User: How can a small binder grip a helical surface where greasy leucines and methionines lie among charged arginines and glutamates? Covering the former risks stripping water from the latter. The target is a DUF29 domain-containing protein.

Target: MENLYESDYHGWIARQRELLKNNRLNELDIPNLLEAMEQEMGNNHHTLESHLKILLLHLLKYQHQVEVINPVLPVPYNCREWFASIDRARDDIRSLLRRNPSLKRETGATLCEVYHSAKRMAIKEMNRYVQKHQQLDNNSYPPECPWIFEQVIEDDWLPCD

Starting minibinder: RRKFRLKNGISEEELIEALDNFLDRLDYIYNGDDADEEDFEEFFNISYDAEDLFEATIEYADQ

Modelled complex:
């Protein structure tokens, strides 16, 4: 049947509200109503996880680049693309928390939860272009997240300032 | 796609009120620029309360 939920979300909202107004309960799009509710509650926590993982990934790559790699390069990498990713992740997290204030109590725990995944990704991505003698392993980063949420979210904060 | 049904004992009035609150809030959030922290906290609670009226069935639809 027509899938207004996917093609015209505002129209789908208006239709469901019209059905309610006219007591046409058997015509409600219950499956998509429930999906929309679940997306609000579950999607937002997963979105926070994804944004924090991206943020930590680039902070970890930046830290290793400037502390370990850049000092031994003839021309240091300027990390411009990583700054863009960091800025976007911070903006996305702030927007998410403004829209979903109940997630604010989850930020510290979520940061700790995603750290190991972000560390693994940082090692993998850095190892794509460093020399063989510069290969990273689990000892290249602390076993637990070295930063708190208040640090990582702060504009212009970078490790190694 | 999962199958759902309304929990036993939920009246039509309760269903209408919960869905109307949810859809009103959903429309407000998607159309508004001025939503604040309290607005988003209320939306989470309304979403939770509306979803709580339903239960998943054990039987899943084949796709």

Model: It has to match both shape and charge. Every structure and outcome here is computed, not measured. Each mutant is built on, and compared with, the best design so far, the incumbent.

User: Binder Ile58 has no lasting target contact. Is I58L predicted to improve on the start?

Model: Yes, a large predicted improvement, making this the incumbent. Leu58 rests against target Leu34, and the binder shifts, gaining salt bridges to target Arg98 and Arg99. Leucine's different branching probably reaches this greasy patch more easily.

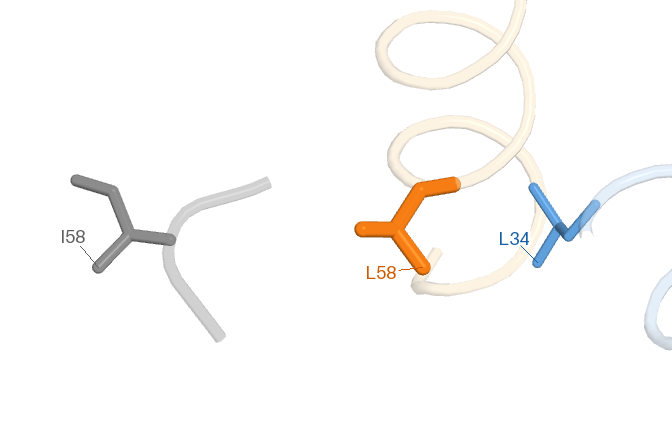
I58L near target Leu34, with the old binder superposed on the new pose, the old side chain gray, the new orange and target residues blue. Throughout, dashed lines are the polar contacts of just the one model drawn; the text follows the consensus of the predictions, so the two can differ.

User: Binder Asn31 hydrogen-bonds to target His10, while Phe44 and Asn45 lack steady partners. Would N31F, F44E and N45E hurt binding?

Model: No, they are predicted to help, and all are kept. Phe31 lies against target Tyr9, His10 and Ile13, Glu45 grazes target Arg98, and Glu44 stays free. The new aromatic packing is a plausible cause, though no replacement is tested alone.

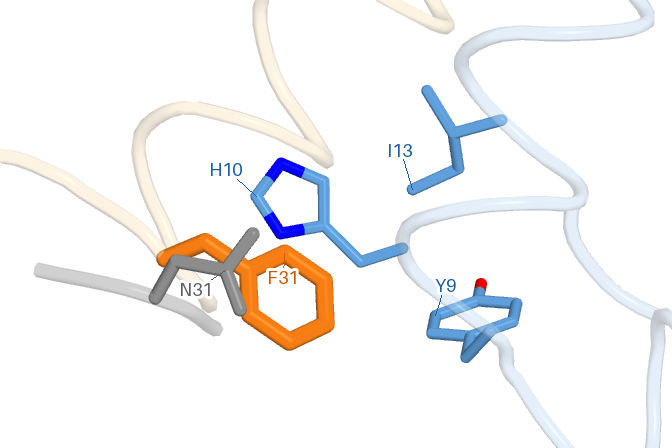
N31F beside target Tyr9, His10 and Ile13.

User: Binder Asp20 and Asp24 form salt bridges with target Arg17; Tyr30 touches target Tyr9 and hydrogen-bonds to Glu40 and Asn43. Can D20L, D24S and Y30K be considered beneficial?

Model: No, they are modelled as detrimental. Leu20 meets target Arg17, Leu20 and Lys21, Ser24 only brushes Arg17, and Lys30 pairs with target Glu40. These contacts apparently cannot repay the lost salt bridges and tyrosine interactions.

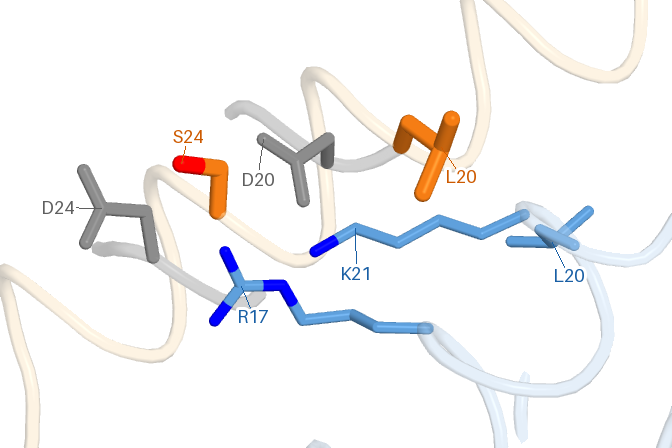
D20L and D24S near target Arg17, Leu20 and Lys21.

User: Binder Tyr30 has those same partners, and Leu53 touches target Met37. What would you anticipate from Y30E with L53V?

Model: A decline in predicted binding. Glu30 still meets target Tyr9 but loses the hydrogen bonds, and Val53 falls short of Met37. An acid near target Glu40 may also be repelled.

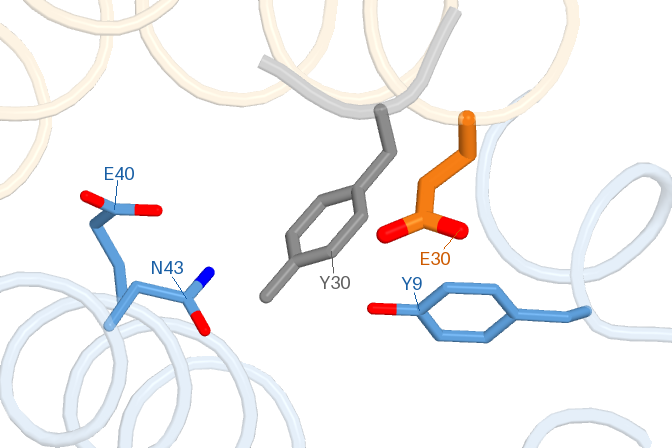
Y30E with target Tyr9, Glu40 and Asn43.

User: Binder Leu26 leans on target Glu40, and Ala50 skims target Met37, Glu40 and Met41. How would binding shift with L26F and A50V?

Model: It is predicted to weaken greatly. No reliable bound arrangement emerges, so the new contacts are unknown. Both replacements add bulk, possibly more than fits against this target helix.

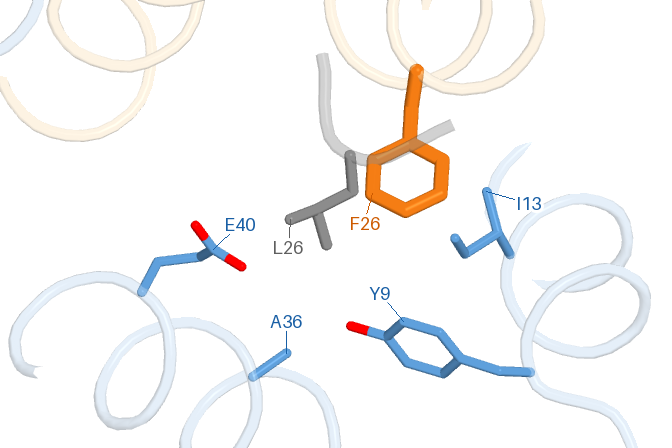
L26F, superposed on the earlier pose, near target Tyr9, Ile13, Ala36 and Glu40.

User: Binder Asp24 pairs with target Arg17, and Arg25 hydrogen-bonds to the backbone of target Arg99, close to its like charge. Is D24S with R25H predicted to beat the incumbent?

Model: No, they come out roughly equal, and the incumbent stays. Ser24 grazes target Arg17, His25 grazes target Glu40, and binder Tyr48 picks up Arg99. Either the Asp24 salt bridge is dispensable, or reduced repulsion and new packing offset its loss.

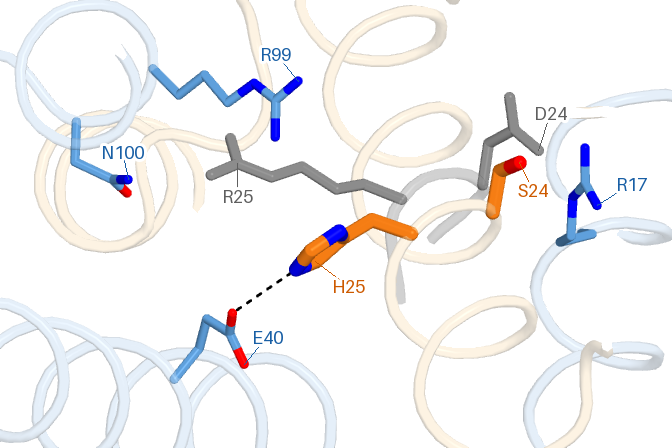
R25H and D24S with target Arg17, Glu40, Arg99 and Asn100.

User: Binder Ile16 covers target Leu20 and Leu25; Glu51 touches target Met41, hydrogen-bonds to Ser102 and pairs with Arg105. Would I16K and E51P hurt?

Model: Yes, they are predicted to hurt badly. In a shifted pose, Lys16 keeps target Leu25 and hydrogen-bonds to Asn23, while Pro51 touches only target Met37. Proline probably disrupts the binder's second helix, and lysine brings charge to a greasy patch.

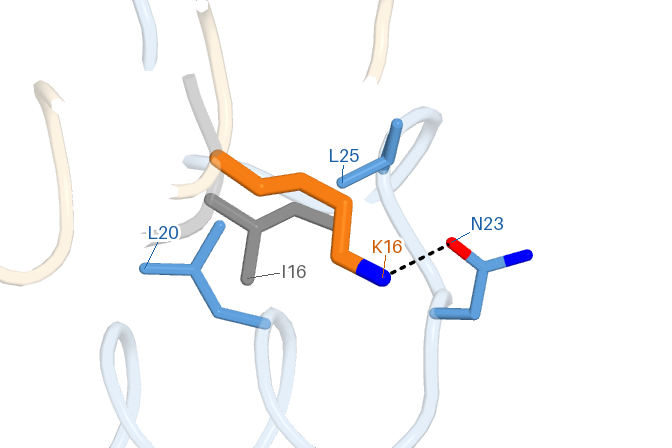
I16K beside target Leu20, Asn23 and Leu25.

User: Binder Leu19 sits against target Leu20. Can L19A be regarded as beneficial?

Model: No, it is computed to be detrimental. Ala19 still touches Leu20, but the binder moves and its Asp49 leaves target Asn100 and Pro101. Leucine's bulk probably helps seat the first helix.

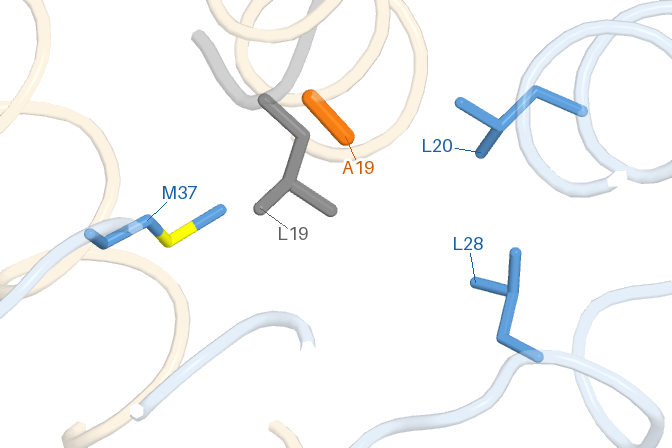
L19A with target Leu20, Leu28 and Met37.

User: Binder Asp27 hydrogen-bonds to target His10 and touches Ile13; Phe31 covers both, plus target Tyr9. What do you expect from D27Y and F31N?

Model: A steep predicted decline, with no dependable pose to inspect. Removing the ring at 31 may undo useful packing, and tyrosine at 27 may crowd the site, but their effects cannot be separated.

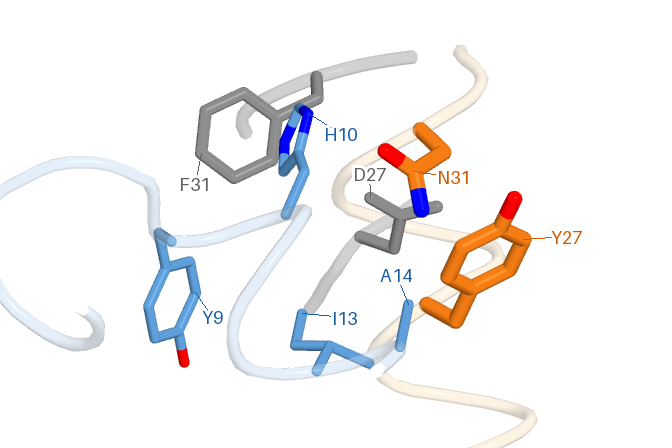
F31N and D27Y near target Tyr9, His10, Ile13 and Ala14.

User: Binder Arg25 bonds to the backbone of target Arg99, and Phe54 spans target Leu34, Met37 and Met41. How would binding respond to R25K and F54L?

Model: It is expected to weaken. The pose changes, Lys25 finds no steady partner, and Leu54 meets target Ile30 and Leu34 but neither methionine. Since an earlier mutant tolerates losing Arg25, the smaller side chain at 54 is the likelier cause.

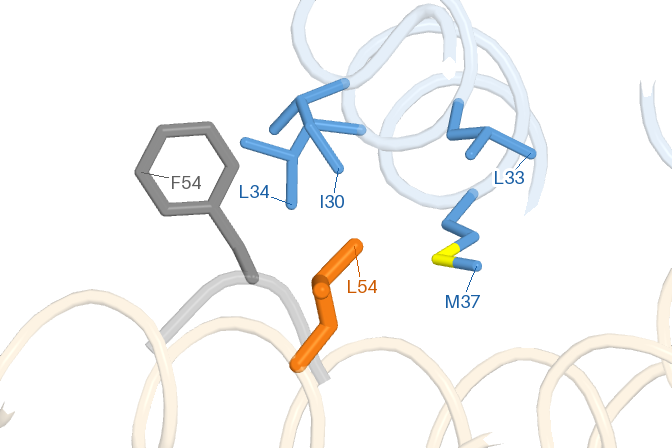
F54L, with the old binder superposed, near target Ile30, Leu33, Leu34 and Met37.

User: Binder Leu23 nestles among target Trp12, Ile13, Gln16, Arg17 and Leu33, while Leu26 meets target Glu40. Is L23G with L26Y predicted to be an improvement?

Model: No, a large step backward, and the predicted placement is too uncertain to read. Glycine presumably leaves a cavity and loosens the helix, while a ring at 26 may again be too big.

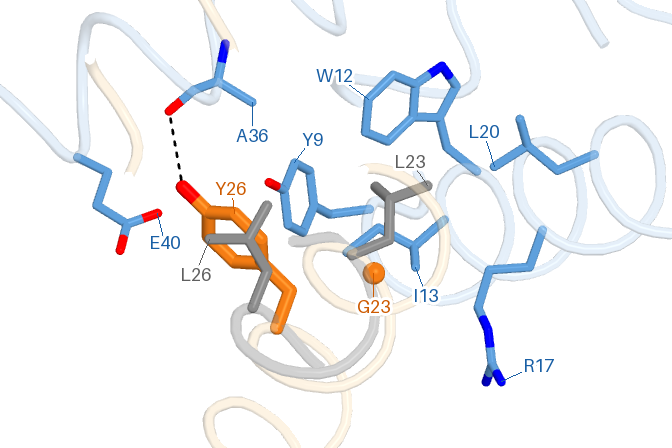
L23G and L26Y with target Tyr9, Trp12, Ile13, Arg17 and Glu40.

User: Binder Asp49 lies along target Asn100, Pro101 and Ser102, hydrogen-bonding to the serine. Would D49N hurt?

Model: No, the prediction shows little effect, and the incumbent stands. Asn49 merely touches Ser102, which suggests those hydrogen bonds add little over bonds to water.

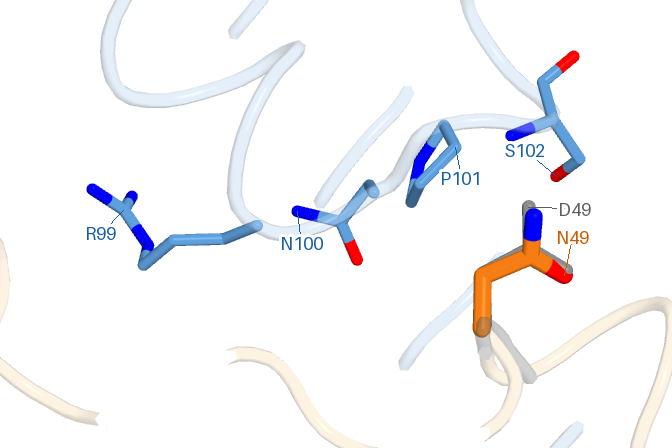
D49N beside target Arg99, Asn100, Pro101 and Ser102.

User: Binder Phe40 has no regular partner, and Glu51 engages target Met41, Ser102 and Arg105. Can F40Y with E51H be counted as beneficial?

Model: Yes, it is predicted to be, and this mutant becomes the incumbent. His51 lies against target Met37, Glu38 and Met41, hydrogen-bonding to Glu38, while Tyr40 stays unengaged. The binder resettles, bringing its Leu6 onto target Leu25 and its Leu26 onto target Tyr9 and Ile13. Histidine probably suits Glu38 better than another acid does, though Tyr40 could contribute indirectly.

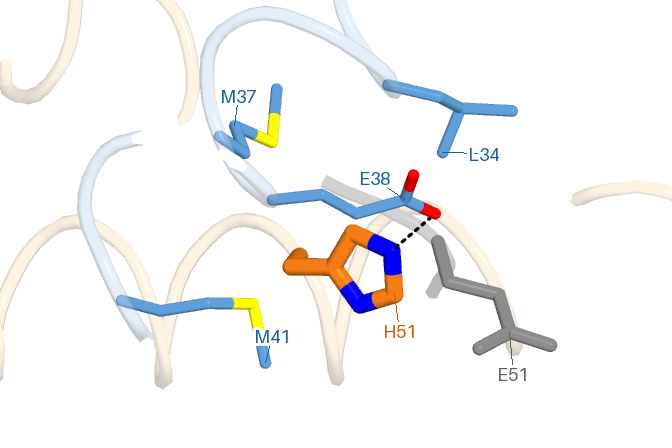
E51H, with the old binder superposed, near target Leu34, Met37, Glu38 and Met41.

User: Binder Glu12 touches target Leu25, and His51 holds target Met37, Glu38 and Met41. What outcome would you anticipate for E12A and H51E?

Model: A decline in modelled binding. Ala12 loses contact, Glu51 returns to target Ser102 and Arg105, and binder Leu6 and Leu26 give up their recent gains. This reversal supports the idea that position 51 steers the pose, although E12A may share the cost.

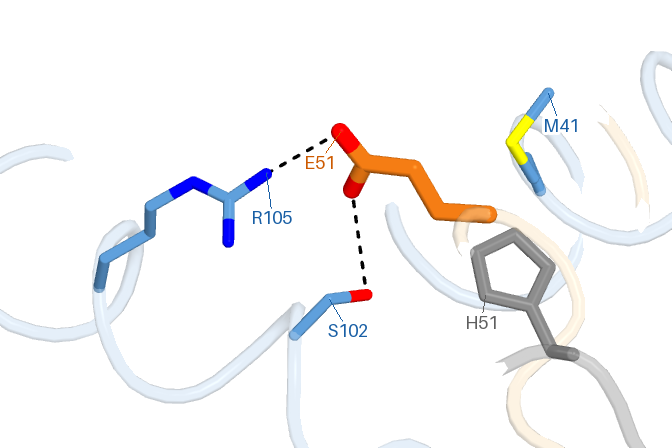
H51E, with the old binder superposed, near target Met41, Ser102 and Arg105.

User: Binder Glu12 meets target Leu25, Tyr30 hydrogen-bonds to target Glu40, and Glu41 pairs with target Arg99. How would binding shift with E12F, Y30A and E41Y?

Model: It is predicted to weaken sharply. Phe12 and Tyr41 keep the same neighbours, but the salt bridge disappears and Ala30 loses touch with the target. The missing polar interactions may explain it; every mutant replacing Tyr30 so far fares worse, though always with other changes.

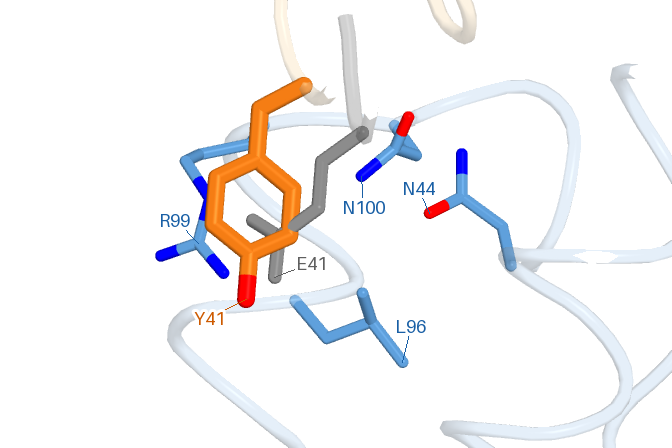
E41Y with target Asn44, Leu96, Arg99 and Asn100.

User: Binder Asp20 and Asp24 pair with target Arg17, and Phe54 now covers target Ile30, Leu33, Leu34 and Met37. Are D20H, D24Q and F54I predicted to improve on the incumbent?

Model: No, they are a predicted step backward. His20 brushes target Leu20, Gln24 brushes Arg17, and Ile54 keeps only Leu34 and Met37. Binder Asp27 takes up Arg17, apparently too little to offset the lost acids and ring.

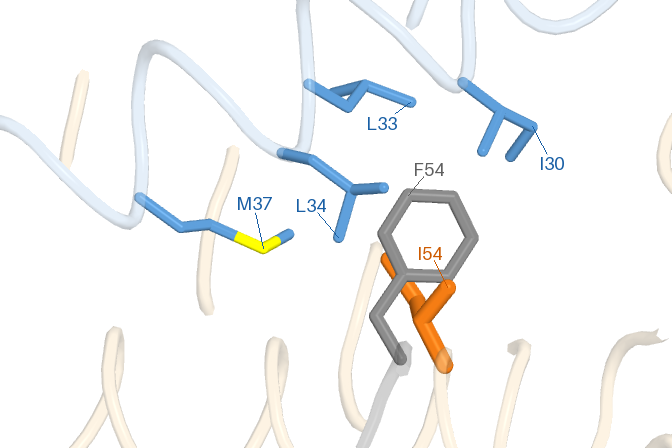
F54I among target Ile30, Leu33, Leu34 and Met37.

User: Binder Asp20 pairs with target Arg17, Glu44 hydrogen-bonds to target Asn43 and Asn44, and Leu58 touches target Ile30 and Leu34. Would D20M, E44R and L58R hurt?

Model: Yes, severely, according to the prediction. Met20 lies on target Arg17, Leu20 and Lys21, Arg44 retains only Asn44, and Arg58 only Leu34. Added positive charge probably suits neither the target's nearby arginines nor its greasy patch.

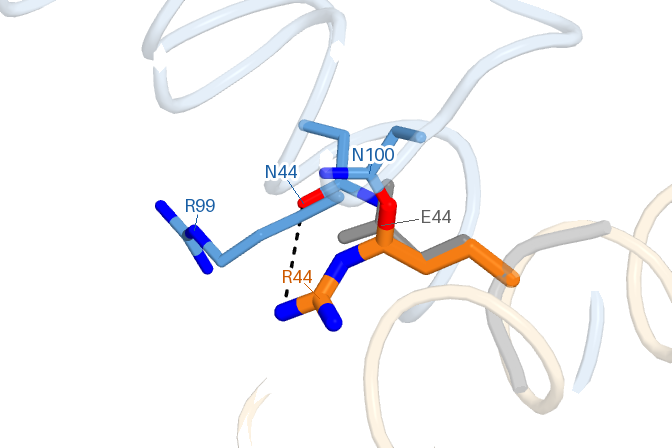
E44R, with the old binder superposed, near target Asn44, Arg99 and Asn100.

User: Binder Asp24 pairs with target Arg17, Tyr48 touches target Met41 and Ser102 and hydrogen-bonds to Arg105, and Phe54 covers the patch around target Leu34. Can D24Y, Y48N and F54W be regarded as beneficial?

Model: No, they are computed to be detrimental. Tyr24 touches Arg17 without a salt bridge, Asn48 keeps only Met41, and Trp54 moves to target Leu28 and Ile30 in an altered pose. Tryptophan may be too large for phenylalanine's seat, and asparagine too short to reach Arg105.

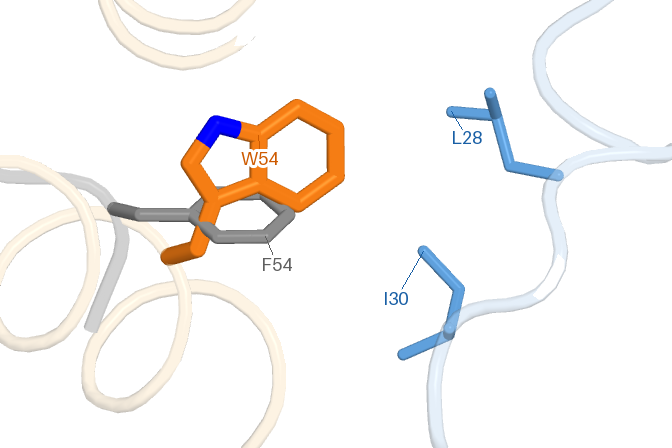
F54W, with the old binder superposed, near target Leu28 and Ile30.

User: Binder Glu45 touches target Asn100 and hydrogen-bonds to Ser102, His51 bonds to target Glu38, and Leu58 meets target Ile30 and Leu34. What would you expect from E45S, H51K and L58K?

Model: A large drop in predicted binding. The binder shifts, Ser45 disengages, Lys51 touches target Met41 and pairs with Glu106, and Lys58 scarcely reaches Leu34. The new salt bridge seems a poor trade for the lost hydrogen bonds and nonpolar packing.

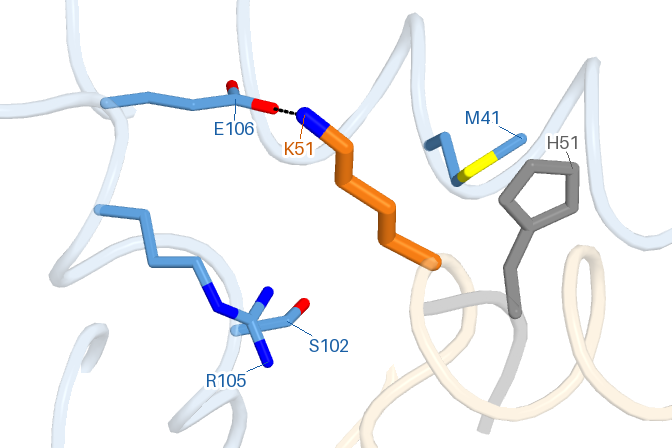
H51K, with the old binder superposed, near target Met41, Ser102, Arg105 and Glu106.

User: Which design is best overall, and what does this target want?

Model: The incumbent carrying N31F, F40Y, F44E, N45E, E51H and I58L is predicted to bind far better than the start, with a confidently modelled interface.

Its sequence: RRKFRLKNGISEEELIEALDNFLDRLDYIYFGDDADEEDYEEFEEISYDAHDLFEATLEYADQ

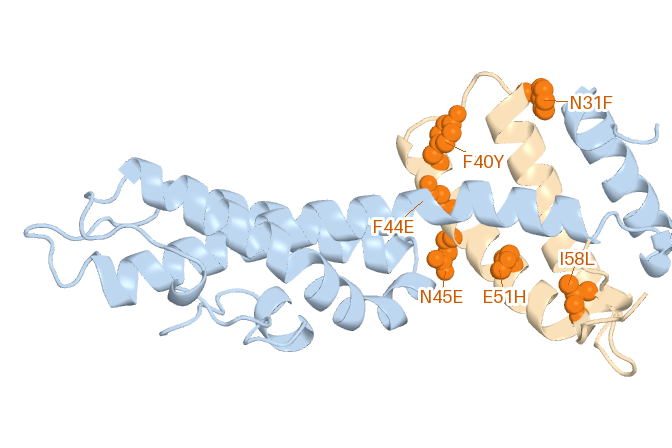
The whole final complex, target pale blue and binder pale orange, with side chains that differ from the start as orange spheres.

The predictions favor a closely fitted nonpolar core: binder Leu19 on target Leu20, Leu23 beside target Trp12 and Ile13, Phe31 by target Tyr9, and Phe54 and Leu58 over target Ile30 and Leu34. Of these, only Leu19 and Leu58 are supported by single replacements.

Around that core, they favor matched polar groups: binder acids facing target Arg17, Arg99, Asn43, Asn44 and Ser102, Tyr30 bonding to target Glu40, and His51 to target Glu38. Binder positions 24, 25 and 49 look more forgiving.

They disfavor mutants with positive charges at binder positions 16 or 58, aromatic rings at 26, smaller or larger side chains at 54, or glycine or proline within the helices, although each of these warnings comes from combined replacements.